Engineer: A lone histidine stands near one end of a helical stretch rich in alanine and leucine. That is the site on our target, a bacterial HTH merR-type domain-containing protein.

The target sequence is: MAGVITEIAIECGVSEQAVRAWCRRNHVAKDAKGSFAISESQKTAIYQHYLGVERKQVSQQAKASCETCETTLIAMLQGELDRKSEQLAVKDKQIEELNARLAEVSSALVTAQQTAAAAQALHAGTMHQQLLSGKSGADQPERETEPVQKRSWFSRFFGD

The starting two-helix minibinder is: SELMEEIRDISQEVKRLNRELERMMASPSYDHRKIMKQMERLNEAMEELQRLAEELKEELANQ

Predicted structure:
Amino acid sequence: MAGVITEIAIECGVSEQAVRAWCRRNHVAKDAKGSFAISESQKTAIYQHYLGVERKQVSQQAKASCETCETTLIAMLQGELDRKSEQLAVKDKQIEELNARLAEVSSALVTAQQTAAAAQALHAGTMHQQLLSGKSGADQPERETEPVQKRSWFSRFFGD
Amino acid sequence: SELMEEIRDISQEVKRLNRELERMMASPSYDHRKIMKQMERLNEAMEELQRLAEELKEELANQ
Repeated sequence: MAGVITEIAIECGVSEQAVRAWCRRNHVAKDAKGSFAISESQKTAIYQHYLGVERKQVSQQAKASCETCETTLIAMLQGELDRKSEQLAVKDKQIEELNARLAEVSSALVTAQQTAAAAQALHAGTMHQQLLSGKSGADQPERETEPVQKRSWFSRFFGD
Repeated sequence: SELMEEIRDISQEVKRLNRELERMMASPSYDHRKIMKQMERLNEAMEELQRLAEELKEELANQ
């Protein structure tokens, strides 16, 4: 509270008493300690009264005088955070691309495994047919009545 | 990266071998010996692709 009055007085180039006089004339509320509770709009009005300038300009000068090391440290830390954020974004995109590539590979492998399994089943079935045909085909030169053999096979199979 | 390029190349080979195997199986005059050989080629390419995919997963975990 007392620091606020002093800060305003320094920025305006007037005494603390001049700032307090302004607060009294303008009925600025006091806090529980009896110190003037100056709002941001009231600060702006004090600056305008004594300097004819907006608080923003005076506040920038006060920052330079009071915050030289702090401002530099904050800027350095903000820069490092920005660089790390950019690095994380690049790595996130790389990870996403790698995962998408792995998903495509997995899909291709599943499809190829299904085709290979179908090829094995087809080959095994054909080998079985060739064994049956070879067993009966030596002296059966063109039995084209497949339905009769098929019905006999069905009757035996289902009749069991 | 070189690993990504290899994966792309072998993945394209797997797809090519798969399409050819499907075509051979759909042919009315298919040759079972050729189908079995093509299936072996497809399996070999698939194993290589799996190996490269494991290398890619290891590279991802190390980043």

Analyst: All the structures and binding effects we discuss are computed, and none is measured. The binder has 63 residues, so higher numbers belong to the target.

Engineer: What does H32D do in helix 2?

Analyst: H32 has no contacts to compare, since the starting design cannot be placed reliably. The mutant is far more likely to bind, by the model, and becomes the parent sequence. D32 hydrogen-bonds to target H123 and rests against it and T126. A short carboxylate probably suits the histidine better than another imidazole does.

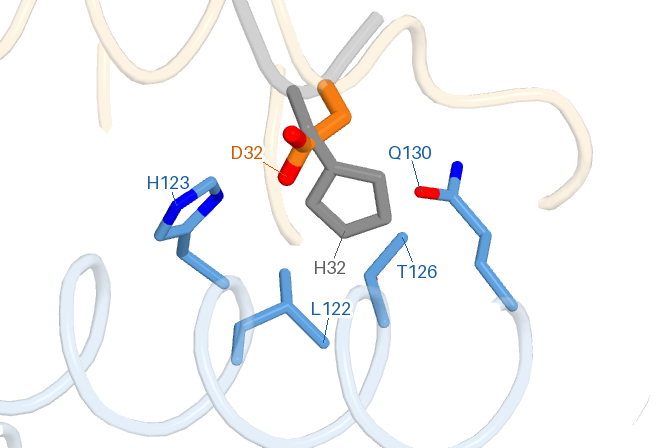
H32D near target L122, H123, T126 and Q130, with the old side chain gray, the new one orange and target residues blue. Here and below, any dashes link polar atoms that lie close in one sampled model; a bond that most other predictions lack is treated as absent in the text.

Engineer: And N18D/M25Q/M36Q? In helix 1, N18 hydrogen-bonds to T115 and M25 covers A118, A119 and L122. In helix 2, M36 meets H123.

Analyst: It comes out far behind in the prediction, with no dependable pose. Polar replacements may spoil the methionines' packing, though the new charge at 18 could also contribute.

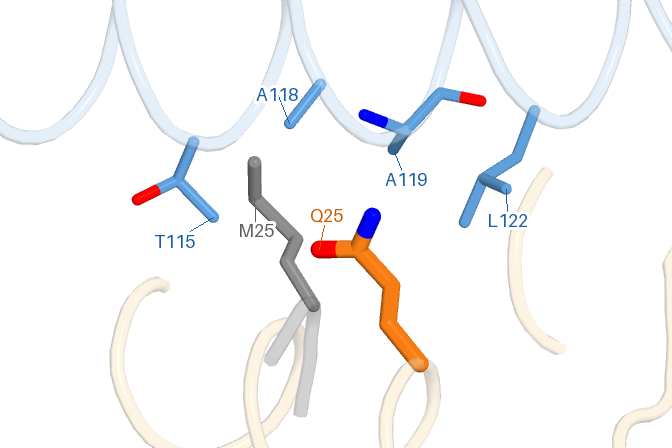
M25Q beside target T115, A118, A119 and L122.

Engineer: How about K15R/D32E/M46G? K15 grazes A108, D32 holds H123, and M46 lies against L109, A112 and Q113.

Analyst: The calculation strongly disfavors it, and no clear placement emerges. Glycine removes a broad nonpolar contact and may loosen helix 2, but this mutant cannot separate the three changes.

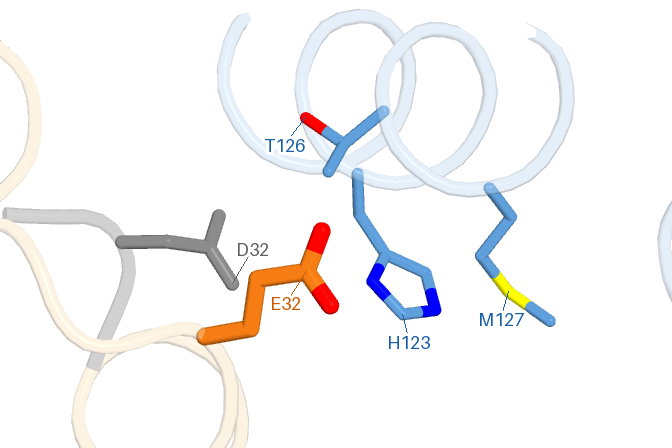
D32E with target H123, T126 and M127.

Engineer: N18H/M36Y puts rings where the binder touches T115 and H123. What follows?

Analyst: It underperforms badly in silico and has no settled pose. Either ring may be too bulky for the space between the chains.

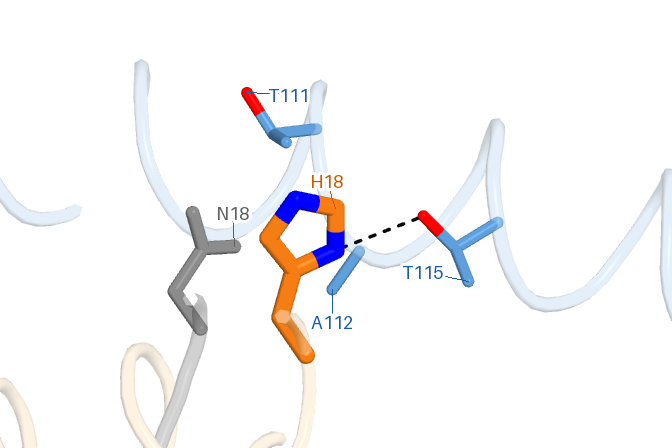
N18H near target T111, A112 and T115.

Engineer: What about M4Q/L49M? M4 touches L98 and R101, while L49 touches V105 and L109.

Analyst: The prediction is about level, so the parent sequence stays. Q4 keeps only L98, and M49 adds A108 to the leucine's contacts. Methionine plausibly does the same nonpolar job there.

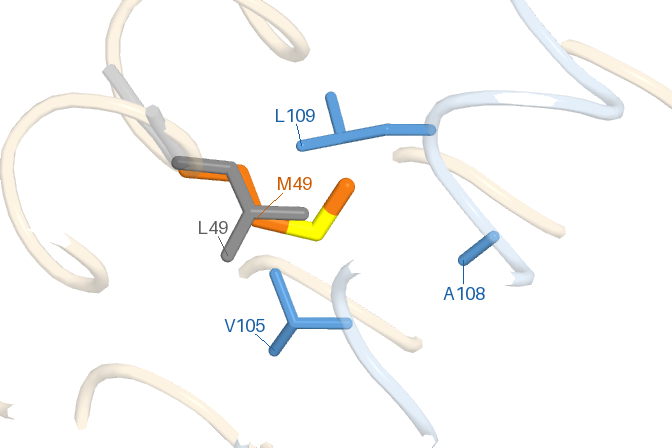
L49M against target V105, A108 and L109.

Engineer: R8 in helix 1 has no lasting target contact. Does R8K matter?

Analyst: The calculation shows no real preference, and R8 stays. Lysine finds no steady partner either, and it preserves the charge.

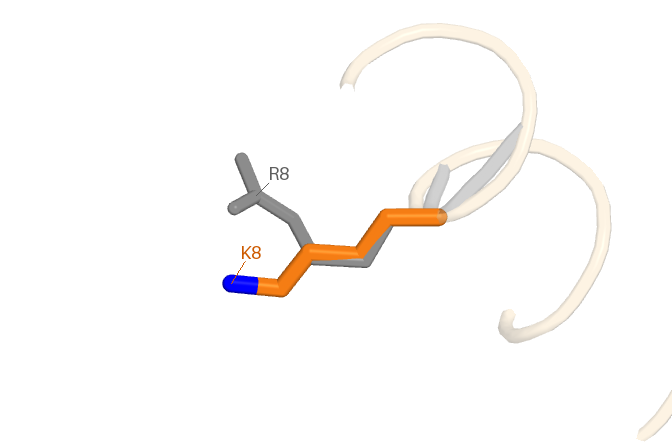
R8K with the old binder laid onto the new pose and no target residue close enough to draw.

Engineer: And R8K/K37A/M39N? Of these, only M39 holds a contact, with A116, A119 and Q120.

Analyst: It ties in silico and is not kept. N39 still meets both alanines but leaves Q120, suggesting that a long side chain is optional here.

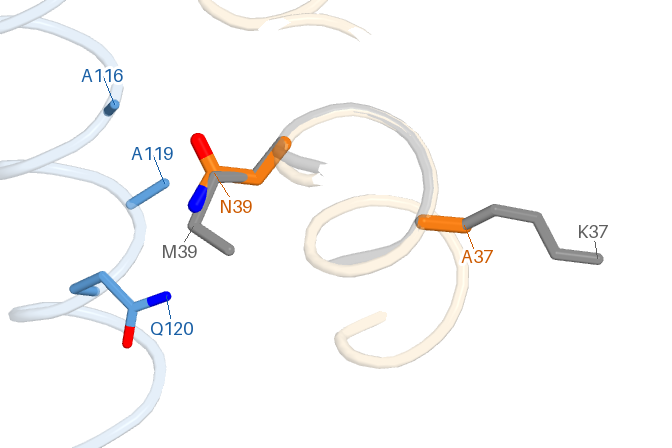
M39N and K37A with target A116, A119 and Q120, the old binder overlaid on the new pose.

Engineer: What does D32E do alone, given the aspartate's contacts with H123 and T126?

Analyst: It is expected to hurt greatly. E32 keeps the H123 hydrogen bond and gains a salt bridge to R143, but loses T126. Binder L60 and Q63 also gain contacts, with L102 and I95. The extra methylene probably upsets a close fit, and the added contacts do not compensate.

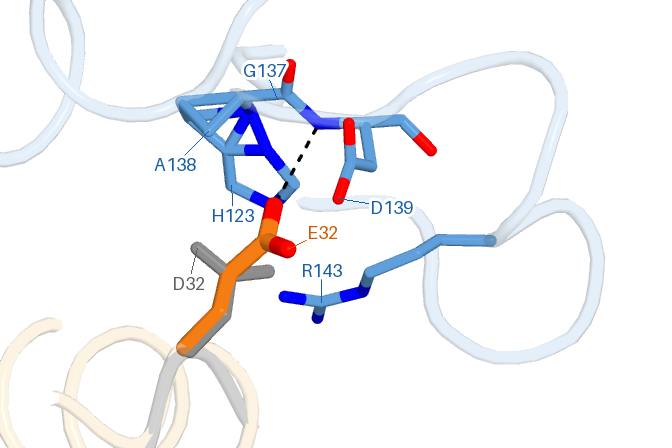
D32E near target H123, D139 and R143, the old binder overlaid on the new pose.

Engineer: S29 sits in the loop without a steady target partner. How does S29D fare?

Analyst: It makes little predicted difference, and serine stays. D29 also lacks a partner, so its charge presumably faces solvent.

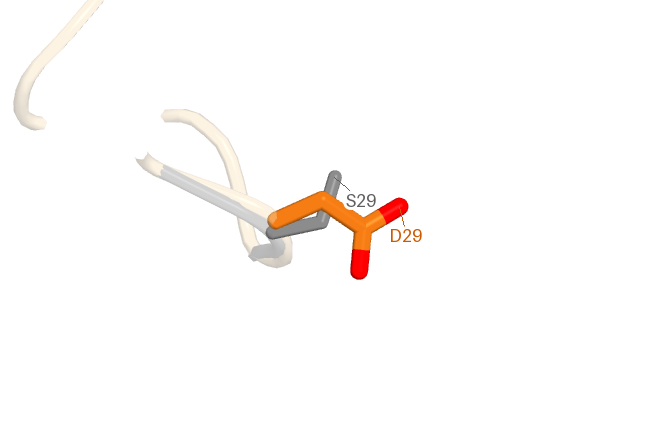
S29D with the old binder overlaid on the new pose and no target residue within drawing range.

Engineer: Take N18L/L42G/L60M. N18 bonds to T115, L42 touches A112, and L60 meets I95 and L98.

Analyst: This mutant is much less likely to bind, by the model, and its position is uncertain. Leucine cannot make the side-chain hydrogen bond, and glycine strips packing from helix 2. Either could matter, and L60M cannot be judged separately.

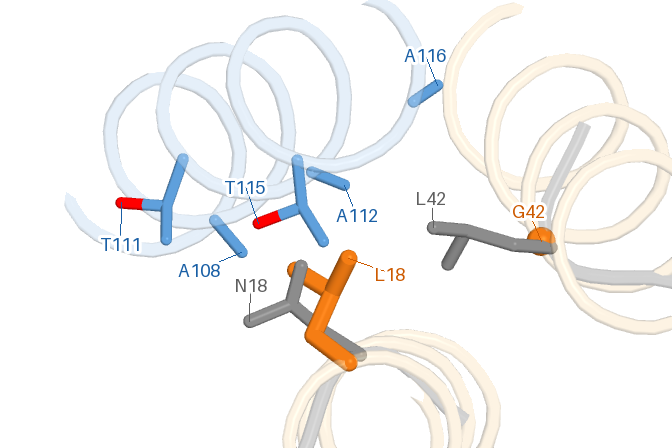
N18L and L42G near target A108, A112 and T115, the mutant overlaid on the earlier pose.

Engineer: What of S11T/M39N/A53E? S11 has no stable contact, M39 covers A116, A119 and Q120, and A53 just brushes L102 and V105.

Analyst: It comes out ahead in the prediction, and all three changes enter the parent sequence. T11 lightly touches V105 and A108, and N39 keeps the alanines. E53 lies against L102 and V105 and hydrogen-bonds to S106. Elsewhere, binder K15 gains a salt bridge to E104, E59 reaches L98, and Q63 reaches I95. Glutamate's carbon stem and polar tip may suit that mixed patch, though no change is isolated.

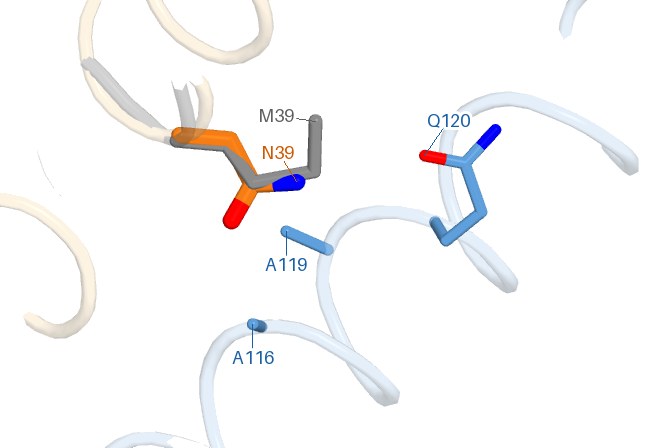
M39N beside target A116, A119 and Q120, the old binder overlaid on the new pose.

Engineer: And N18H/M46F, at the T115 hydrogen bond and the patch of L109, A112 and Q113?

Analyst: It is heavily disfavored by the calculation, with no trustworthy pose. A rigid phenyl ring may not fit where methionine can bend, but N18H also appears in an earlier large loss.

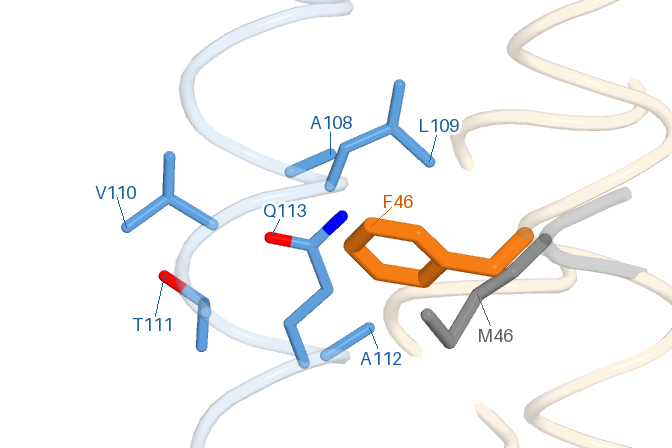
M46F among target L109, A112 and Q113, the mutant overlaid on the earlier pose.

Engineer: How does D32Y/L42I/K57L do? D32 engages H123 and T126, L42 meets A112, and K57 leans on L102.

Analyst: It falls far behind in the prediction and cannot be placed with confidence. Given the sensitivity of position 32 to glutamate, bulky tyrosine is a likely cause, although the other changes may add to it.

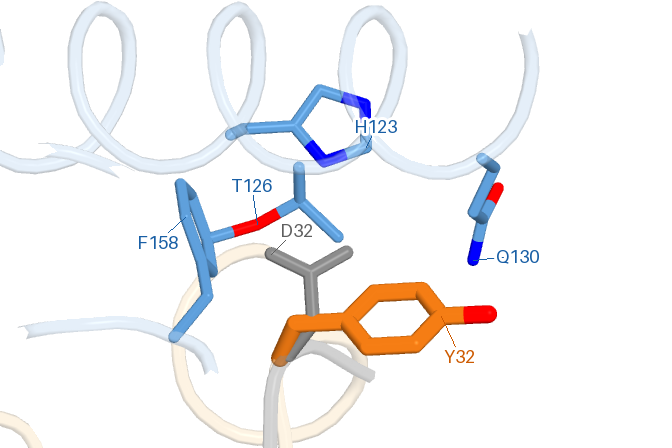
D32Y near target H123, T126, Q130 and F158, the mutant overlaid on the earlier pose.

Engineer: N18S/L49V shortens the partner of T115 and the leucine on V105 and L109. What happens?

Analyst: It underperforms in silico. S18 still hydrogen-bonds to T115 and touches A112, while V49 keeps only L109. Binder E22 picks up T115, but M4 loses E97, L42 loses A112, and the K15 salt bridge goes. The shorter side chains may fill the interface less well, even with the hydrogen bond preserved.

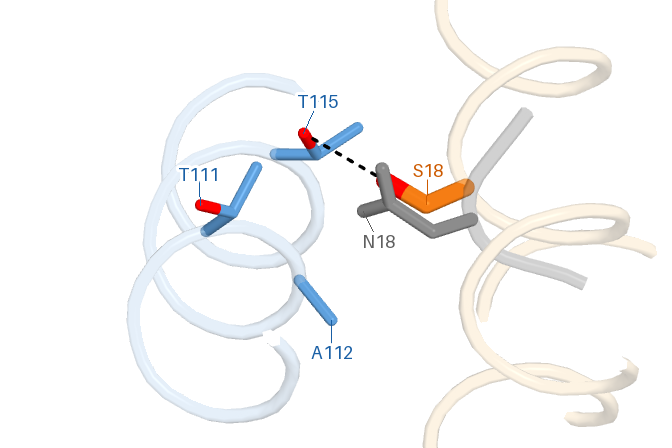
N18S beside target T111, A112 and T115.

Engineer: What about N39L/Q63N? N39 sits on A116 and A119, and the terminal Q63 on I95 and L98.

Analyst: It is about as likely to bind, by the model, and is not adopted. L39 adds Q120, while N63 only skims L98. Binder E22 gains T115, but M4 loses E97, K15 loses E104 and M36 loses A119. The gains and losses may cancel.

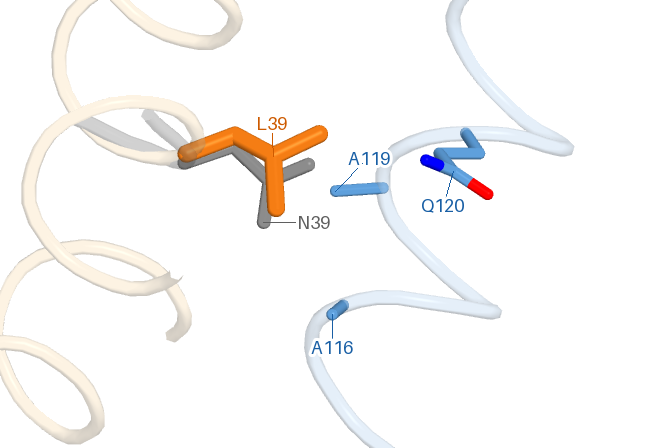
N39L against target A116, A119 and Q120.

Engineer: Y30 in the loop touches target F157. What does Y30I do?

Analyst: It is expected neither to help nor to hurt, so tyrosine stays. I30 rests on L122 instead, perhaps trading one nonpolar contact for a comparable one.

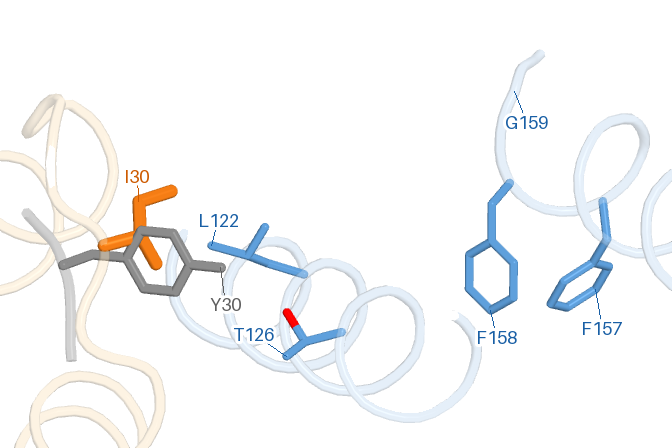
Y30I near target L122, T126, F157 and F158.

Engineer: And I7S/Q63V? I7 in helix 1 scarcely reaches V105, and Q63 meets I95 and L98.

Analyst: This mutant outperforms the parent sequence in silico and replaces it. S7 and its neighbor R8 now contact target R101, and V63 lies against K91 and I95. Meanwhile M4 loses L98, E53 loses L102, and K15 loses its salt bridge. Serine may make room for R101, and valine may suit I95, but their shares are unknown.

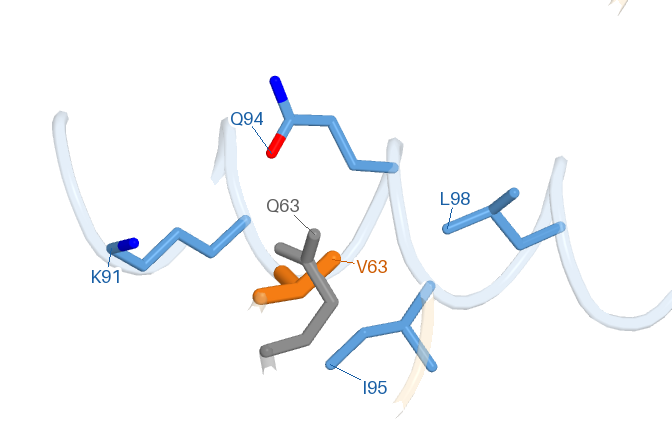
Q63V with target K91, Q94, I95 and L98.

Engineer: How does N18L/L60R fare, where N18 bonds to T115 and L60 covers I95 and L98?

Analyst: It is far less likely to bind, by the model, and takes a different pose. L18 touches F157, while R60 meets L88, K91 and I95 and forms a salt bridge with D92. Losing the T115 bond may let the binder shift, or arginine may draw it toward D92.

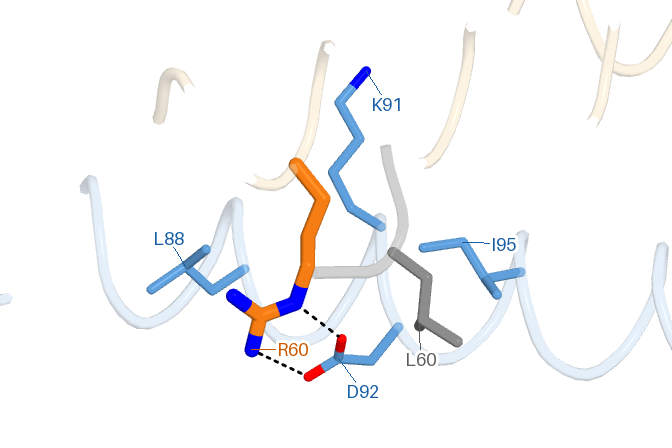
L60R near target L88, K91, D92 and I95, the old binder overlaid on the new pose.

Engineer: What about K15R/L60K? K15 rests on A108, and L60 on I95 and L98.

Analyst: It comes out about even in the prediction and is not kept. R15 forms a salt bridge with E104, K60 keeps L98 and hydrogen-bonds to N99, and M4 regains L98. The polar gains may only offset the packing lost at A108 and I95.

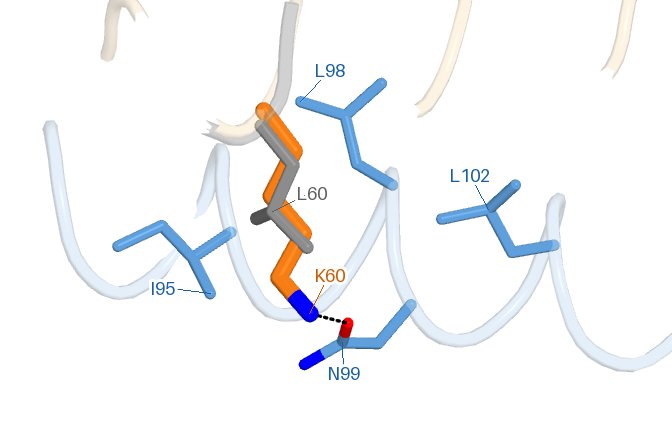
L60K beside target I95, L98, N99 and L102.

Engineer: Which design is best overall?

Analyst: The one carrying I7S/S11T/H32D/M39N/A53E/Q63V. The calculation favors it greatly over the start and gives it a confident interface.

Its sequence is: SELMEESRDITQEVKRLNRELERMMASPSYDDRKIMKQNERLNEAMEELQRLEEELKEELANV

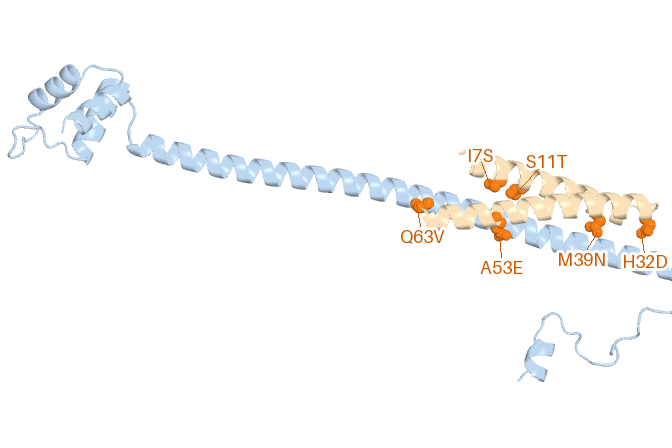
The whole final complex, with the target pale blue, the binder pale orange and side chains that differ from the start as orange spheres.

Engineer: So what does this target want from a binder?

Analyst: The predictions favor two helices lying along the target from K91 to T126, with nonpolar packing and short polar anchors. The clearest preference is aspartate at binder position 32, facing H123 and T126, where even glutamate is strongly disfavored. Asparagine at 18, bonded to T115, also appears preferred: every mutant replacing it falls behind, although each has other changes too.

The modelled packing comes from binder M25 and M36 around A119, L42 and M46 around A112, L49 on V105 and L109, and L60 and V63 near I95. Medium-sized aliphatic side chains seem to suit this surface. Glutamate at 53 and serine at 7 belong to favored combinations, while 8, 29, 30 and 39 tolerate the substitutions tried.

The combined changes argue against glycine at 42 or 46, rings at 18, 32, 36 or 46, and polar replacements at 25 and 36. An added salt bridge is no assurance of better predicted binding, especially when the fit at H123 or T115 is disturbed.